# Editing a nanobody against a Rhodospirillales glutaredoxin

A tyrosine on one helix of this glutaredoxin from Rhodospirillales offered a binder both an aromatic ring to lean on and a hydroxyl for hydrogen bonding. Beside it lay a largely hydrophobic strand and a short loop. Nothing here was measured: every structure and outcome is a prediction.

Target sequence: MKVEIYTKETCMFCHKAKAWFAEHNIPYEEKDVGTTAAFSAMQERVPGAKTVPQILIDGHVIGGWDNLSAYAEPILKKLRTAYPA

Starting nanobody (VHH): DVQLVESGGGLVQAGGSLGLSCAASGTDVRYFIAGWYRQAPGKQREMVATSLNSFVERYADSAKGRFTISRDNAKNTVYLQMNSLKPEDTAVYYCNYRSHYGGSPGESYWGQGTQVTVSS

Computed backbone of the complex, before any changes:
């Protein structure tokens, strides 16, 4: 089960998302979108995205911090099948 | 343009079951958070179940264990299976599609609703 997070250097909600995964001992791959090319690559995977963070789990689009926090319980339940507490 | 059409509502006895469908046209369900909401007379519209994607779903406490949201991406349709229905479940049920990103107000769509009536 693979967690990917698109981020920028100065992004409060990116920090919140990374902290949430770290707090729960879930590994993630961080993908910086500091260049136009990198941002466009994010938009190919998450059509219509205009902001960071953008979170994917096994290629499924979660979205940003608001969606991660609103769906935290069911997301964590899925992640615990691969990453036991 | 985008249209959502709910179906499957009706009159059912307490303890019974109903399956609701929300067929979409003019868009692709995979790009949206899909949800079922309901509104009883004199109450505010409330979330019943939402599907973030085919992987993650969320339920209101009143729906847990009784209702199941699901998707058929090939049919561009979202479902709500309602079991063990109670008179308190009587409401107009609406489907909703909204953007995963939250930043695009034009990416939120509602159906016209379907009436569910549960008699004792």
């Amino acid at each position: 089960m693979k967690v990917e997070i698109y981020t920028k250097e100065t992004c409060m909600f990116c920090h919140k998302a990374k902290a949430w995964f770290a707090e729960h001992n879930i590994p993630y791959e961080e993908k910086d979108v500091g260049t136009t090319a990198a941002f466009s690559a994010m938009q190919e995977r998450v059509p219509g995205a205009k902001t960071v963070p953008q979170i994917l789990i096994d290629g499924h689009v979660i979205g940003g911090w608001d969606n991660l926090s609103a769906y935290a319980e069911p997301i964590l339940k899925k992640l615990r099948t691969a990453y036991p507490a | 343009d985008v249209q959502l059409v709910e179906s499957g509502g009706g009159l059912v006895q307490a303890g019974g079951s109903l399956g609701l469908s929300c067929a979409a046209s003019g868009t692709d369900v995979r790009y949206f958070i899909a949800g079922w909401y309901r509104q009883a007379p004199g109450k505010q519209r409330e979330m019943v179940a939402t599907s973030l994607n085919s992987f993650v779903e969320r339920y209101a406490d009143s729906a847990k264990g009784r209702f199941t949201i699901s998707r058929d991406n090939a049919k561009n349709t979202v479902y709500l299976q309602m079991n063990s229905l109670k008179p308190e479940d009587t409401a107009v049920y609406y489907c909703n599609y909204r953007s995963h990103y939250g930043g695009s107000p034009g990416e939120s769509y509602w159906g016209q609703g379907t009436q569910v009536t549960v008699s004792s």

Numbering runs sequentially along each chain, without an antibody scheme. Every edit was to the nanobody, and each variant was compared with the parent sequence, meaning the best design up to that point.

## R58K and H100Y

R58, in CDR2, lay against target Y71 and hydrogen-bonded to the backbone of A70. H100, in CDR3, rested on target V61 and bonded through its backbone to N67. With both edits, the binder likely ranked alongside the parent sequence, which was kept. K58 and Y100 reproduced the old contacts, suggesting that each was an adequate substitute.

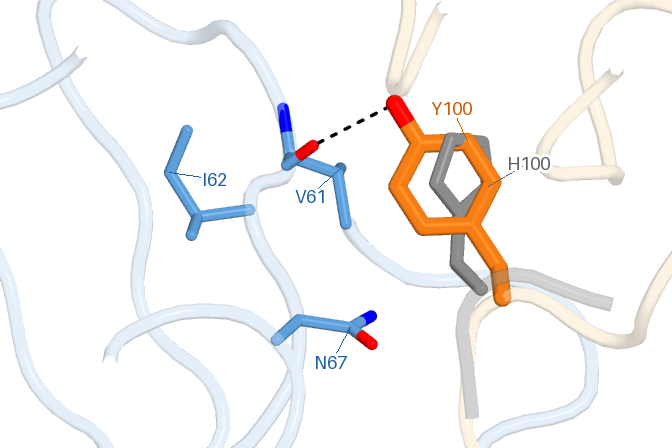
H100Y with target V61, I62 and N67; close-ups show the old side chain in gray, the new in orange and target residues in blue. Throughout, dashed lines are the polar contacts of just the one model drawn; the text counts only contacts that most of the models share.

## L52F

L52, in CDR2, nestled against target I62, N67 and Y71. Carrying L52F, the binder was probably weaker than the parent sequence, and the edit was dropped. The ring reached the same residues, but binder R58 lost its bond to A70 and binder F55 shifted from M1 to I62. The extra bulk may have displaced its neighbours.

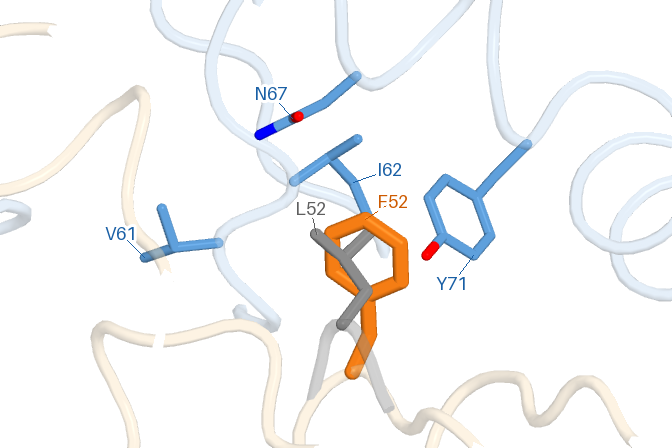
L52F with target V61, I62, N67 and Y71.

## I33L and L52Y

I33, in CDR1, only grazed target N67 and Y71, while L52 packed against both and I62. Carrying these edits, the binder was predicted to bind far worse, and both were discarded. It could not be placed reliably on the target. Crowding at 52 would fit the phenylalanine result, though I33L may have contributed.

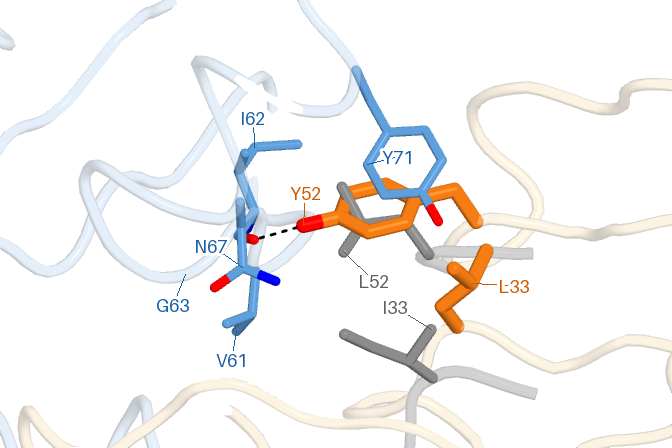
L52Y and I33L with target V61, I62, G63, N67 and Y71.

## Y101L

Y101, in CDR3, covered the target loop from V46 to A49 and hydrogen-bonded to the backbone of P47. The variant was expected to keep about the same affinity, so the parent sequence stood. Leucine merely brushed V46, P47 and V61, which suggested that the tyrosine's contacts had been worth little overall.

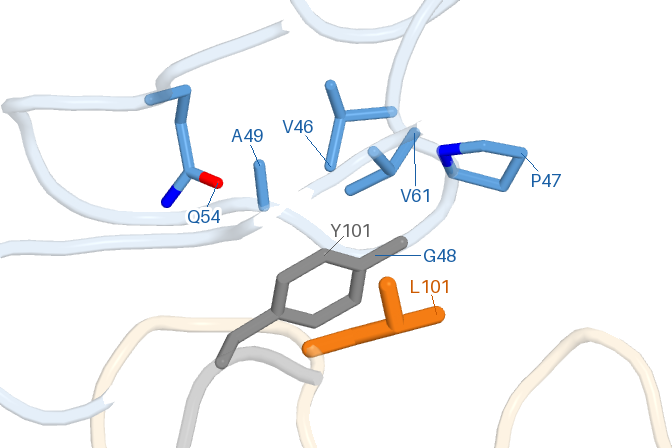
Y101L with target V46, P47, G48, A49, Q54 and V61.

## Y101W

The same loop-covering tyrosine became tryptophan. Taken alone, this edit left a binder that was predicted to hold the target about as tightly, and it was not adopted. W101 lay on target V46 and G48 without the hydrogen bond. Side-chain size seemed to matter little here.

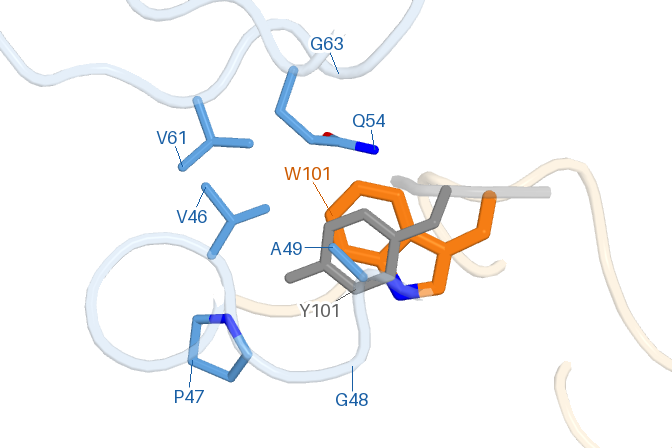
Y101W with target V46, P47, G48, A49, Q54, V61 and G63.

## L52I and F55D

L52 touched target I62, N67 and Y71. F55, also in CDR2, packed against target M1, I57, H60 and K78, with a backbone hydrogen bond to K78. With both edits, the binder likely ranked below the parent sequence, which remained. I52 lost N67, D55 kept only K78, now through a salt bridge, and binder N53 lost its bond to V61. An exposed charge pair may have been poor compensation for hydrophobic packing, but neither edit was isolated.

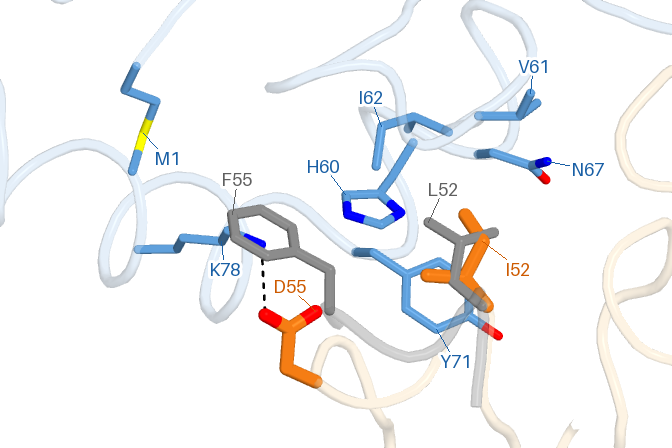
L52I and F55D with target M1, H60, V61, I62, N67, Y71 and K78.

## N53D and R58N

N53, in CDR2, hydrogen-bonded to the backbone of target V61, and R58 contacted A70 and Y71. Carrying both edits, the binder was probably no different in strength, and neither was retained. D53 kept the V61 bond and added packing and hydrogen bonds with H60, while N58 preserved the arginine's contacts. Extra hydrogen bonds need not help, since polar groups must shed water to form them.

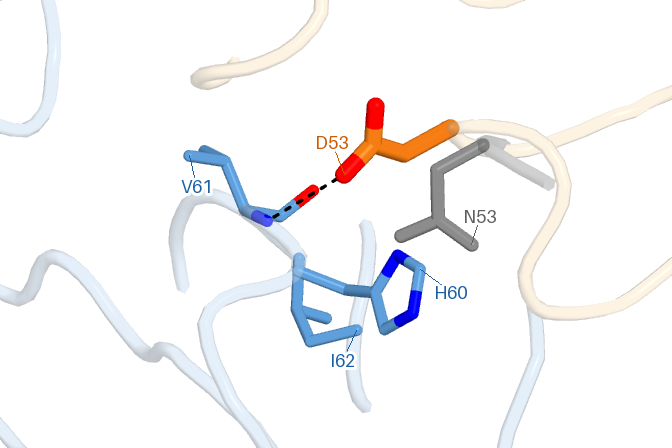
N53D with target H60, V61 and I62.

## F32Y and H100I

F32, in CDR1, had no persistent contact with the target, and H100 touched V61 and N67. Carrying these edits, the binder was predicted to bind better and became the parent sequence. Y32 still made no steady contact, and I100 held only the backbone bond to N67. Elsewhere, binder F55 moved from M1 to I62, V56 reached K78, and L52 left N67. These contacts did not clearly explain the gain or show which edit supplied it.

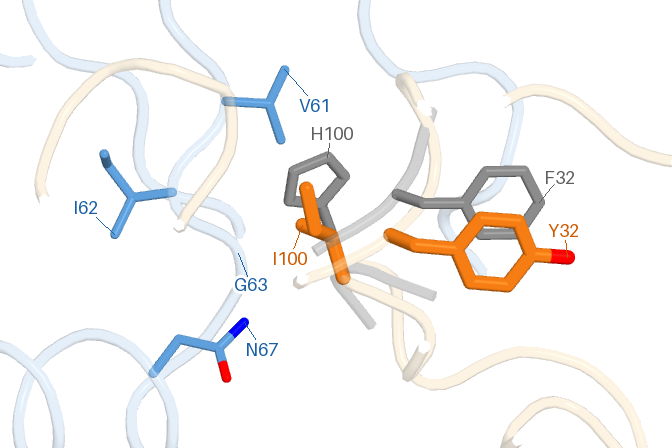
H100I and F32Y with target V61, I62, G63 and N67.

## I33Y and F55I

I33 now rested on target Y71, while F55 packed against I57, H60, I62 and K78 and kept its backbone bond to K78. The variant was expected to lose affinity and was set aside. Y33 added N67 and a bond to the I62 backbone, and I55 kept the packing partners but lost the K78 bond. Binder T50 and N53 also lost their hydrogen bonds, and L52 left Y71. Either edit could have unsettled CDR2.

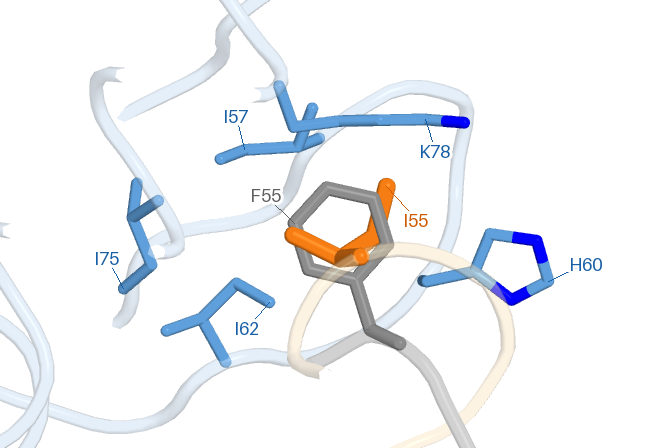
F55I with target I57, H60, I62, I75 and K78.

## F55R

The phenylalanine lying against target I57, H60, I62 and K78 became arginine. Taken alone, this edit was predicted to loosen binding, so F55 stayed. R55 formed a salt bridge with target D58 and kept H60 and the K78 backbone bond, but left both isoleucines. As with aspartate, a charge pair apparently could not replace the ring's packing.

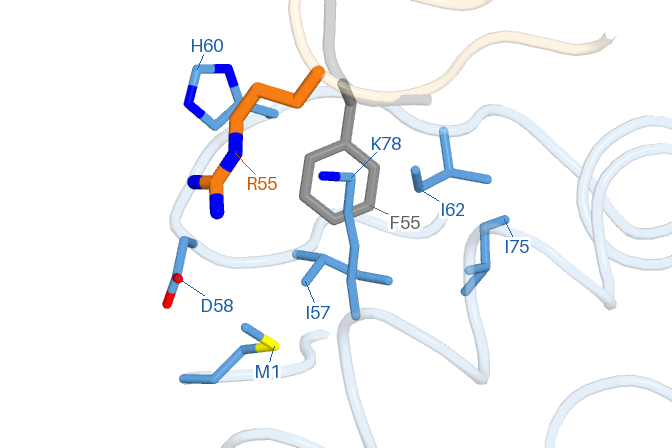
F55R with target M1, I57, D58, H60, I62, I75 and K78.

## R58K and Y101P

R58 contacted target A70 and Y71, and Y101 now lay on V46, G48 and V61. With both edits, the binder likely ranked above the parent sequence, and it took over that role. K58 matched the arginine's contacts. P101 packed on V46, G48 and A49, with a backbone bond to Q54, while binder I100 gained V61 and I62 and Y31 gained P47. Proline restricts the backbone and may have seated CDR3 better, although it was never tested alone.

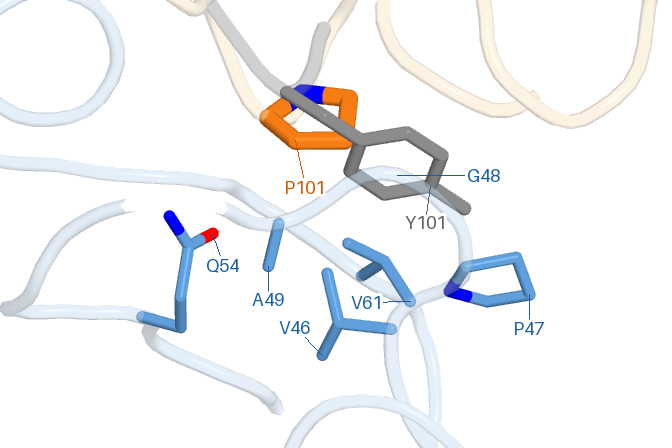
Y101P with target V46, P47, G48, A49, Q54 and V61.

## L52D

L52 now sat against target I62 and Y71. Carrying L52D, the binder was probably far weaker, and leucine was kept. No dependable bound arrangement emerged. Burying a carboxylate between an aliphatic side chain and an aromatic ring would presumably be costly.

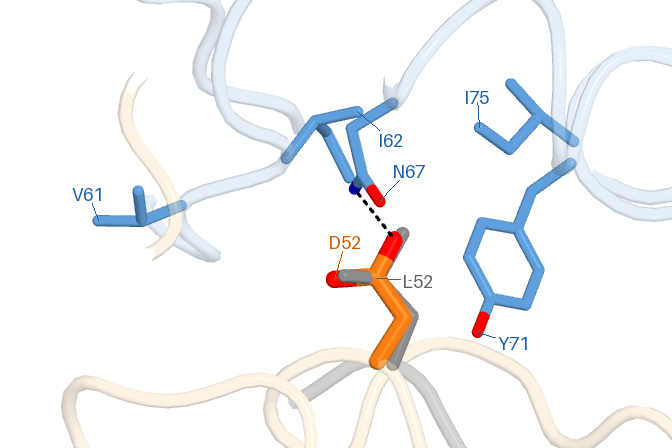
L52D with target V61, I62, N67, Y71 and I75.

## I100W

I100 packed on target V61 and I62 and bonded through its backbone to N67. Carrying I100W, the binder was predicted to bind worse, and the edit was discarded. Tryptophan only skimmed G63 and N67, while binder I33, F55 and P101 lost Y71, I62 and V46 respectively. The indole was perhaps too large to settle against the strand.

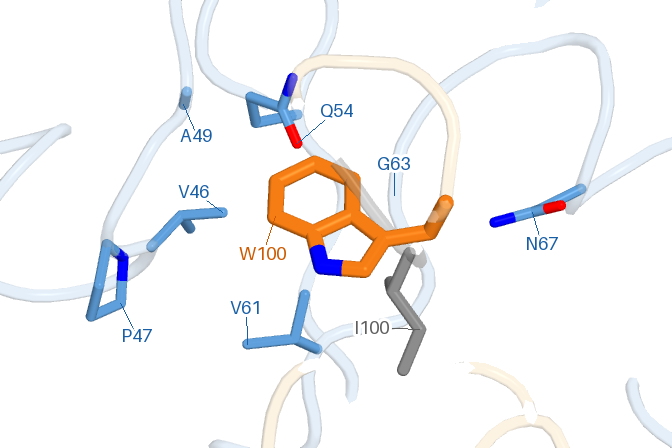
I100W with target V46, P47, A49, Q54, V61, G63 and N67.

## N53K and E57D

N53 bonded to the backbone of target V61, while E57, also in CDR2, hardly reached P74. The variant was expected to lose a great deal of affinity and went no further. D57 remained peripheral, but K53 lost the bond and only brushed H60 and V61. Binder Y31, I100 and P101 also lost packing. A long lysine poorly matched to the strand was the likelier cause, though it was not isolated.

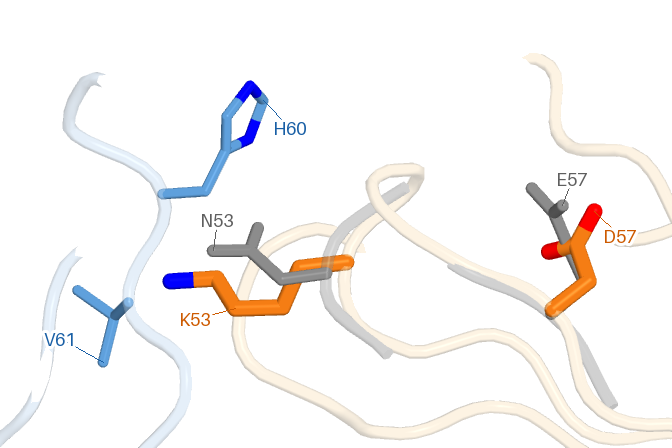
N53K and E57D with target H60 and V61.

## N53S

The asparagine bonded to target V61 became serine. Taken alone, this edit was predicted to tighten binding, and the variant became the parent sequence. S53 kept the V61 bond and added one from its backbone to H60. The earlier D53 also bonded to H60 without a gain, albeit alongside R58N, so serine's small size or neutrality may have mattered.

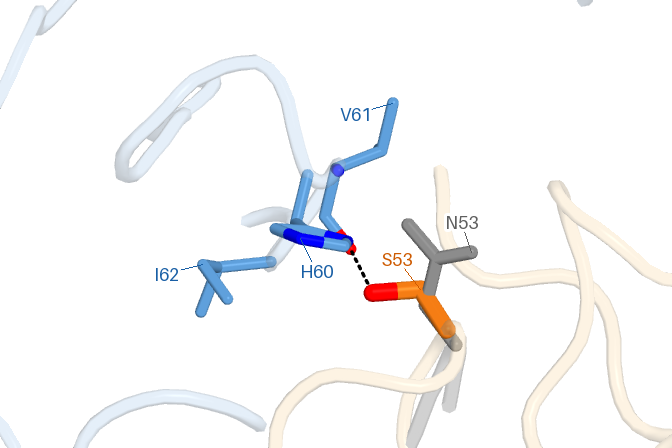
N53S with target H60, V61 and I62.

## T50S and L52F

T50, in CDR2, hydrogen-bonded to target Y71, and L52 packed on I62 and Y71. With both edits, the binder likely ranked far below the parent sequence, which stood. S50 kept its bond and F52 added N67, but binder S53 lost its V61 bond, F55 lost I75 and V56 lost Y71. A ring at 52 again seemed to disturb its neighbours, with the share of T50S unknown.

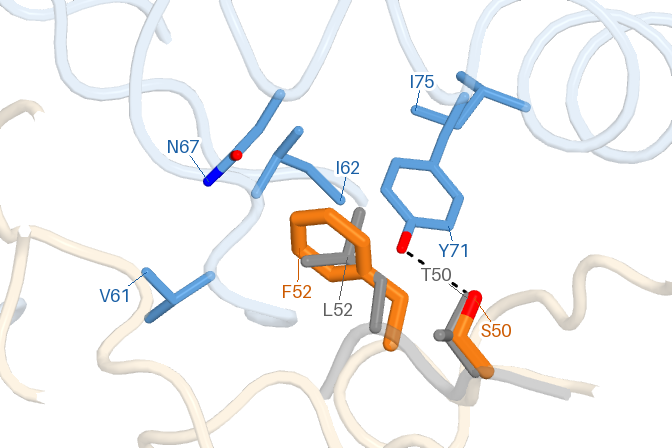
L52F and T50S with target V61, I62, N67, Y71 and I75.

## F55L and I100Y

F55 now touched target I57, H60, I62, I75 and K78, and I100 contacted V61, I62 and N67. Carrying both edits, the binder was probably weaker, and neither was kept. L55 lost I62 and I75. Y100 packed along V61 to G63 and traded the N67 bond for one to the V61 backbone, while binder P101 left G48 and A49. Thinner packing at 55, a shifted CDR3, or both could have been responsible.

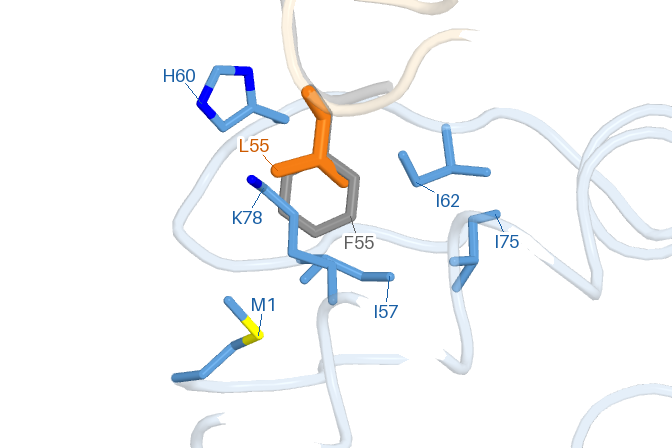
F55L with target M1, I57, H60, I62, I75 and K78.

## The final design

The best design carried F32Y, N53S, R58K, H100I and Y101P. It was predicted to bind far better than the start, with a confidently modelled interface.

Final sequence: DVQLVESGGGLVQAGGSLGLSCAASGTDVRYYIAGWYRQAPGKQREMVATSLSSFVEKYADSAKGRFTISRDNAKNTVYLQMNSLKPEDTAVYYCNYRSIPGGSPGESYWGQGTQVTVSS

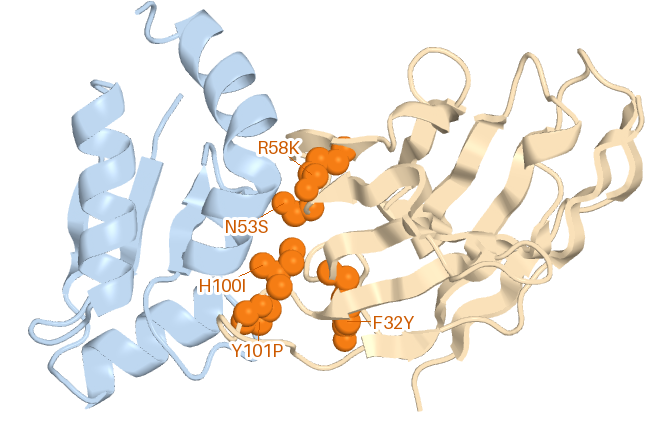
The whole final complex, with the target in pale blue, the binder in pale orange and side chains that differ from the start as orange spheres.

## What this target wants from a binder

The predictions favored hydrophobic packing of closely matched size, carried mainly by CDR2. Binder position 52 suited leucine against target I62 and Y71, and position 55 suited phenylalanine across I57, H60, I62, I75 and K78. Around target Y71, binder I33 and V56 supplied packing and T50 a hydrogen bond, while position 58 reached the A70 backbone with arginine, lysine or asparagine.

Along the target strand, the models favored a small polar serine at binder position 53, bonding to H60 and V61, and a compact isoleucine at 100 against V61 and I62. Position 101 tolerated several side chains over the V46 to A49 loop, with proline in the best design.

The predictions argued against rings or aspartate at 52, charges at 55, tryptophan at 100 and probably lysine at 53. They also disfavored trading hydrophobic packing for a salt bridge, or adding a contact at the expense of neighbouring ones.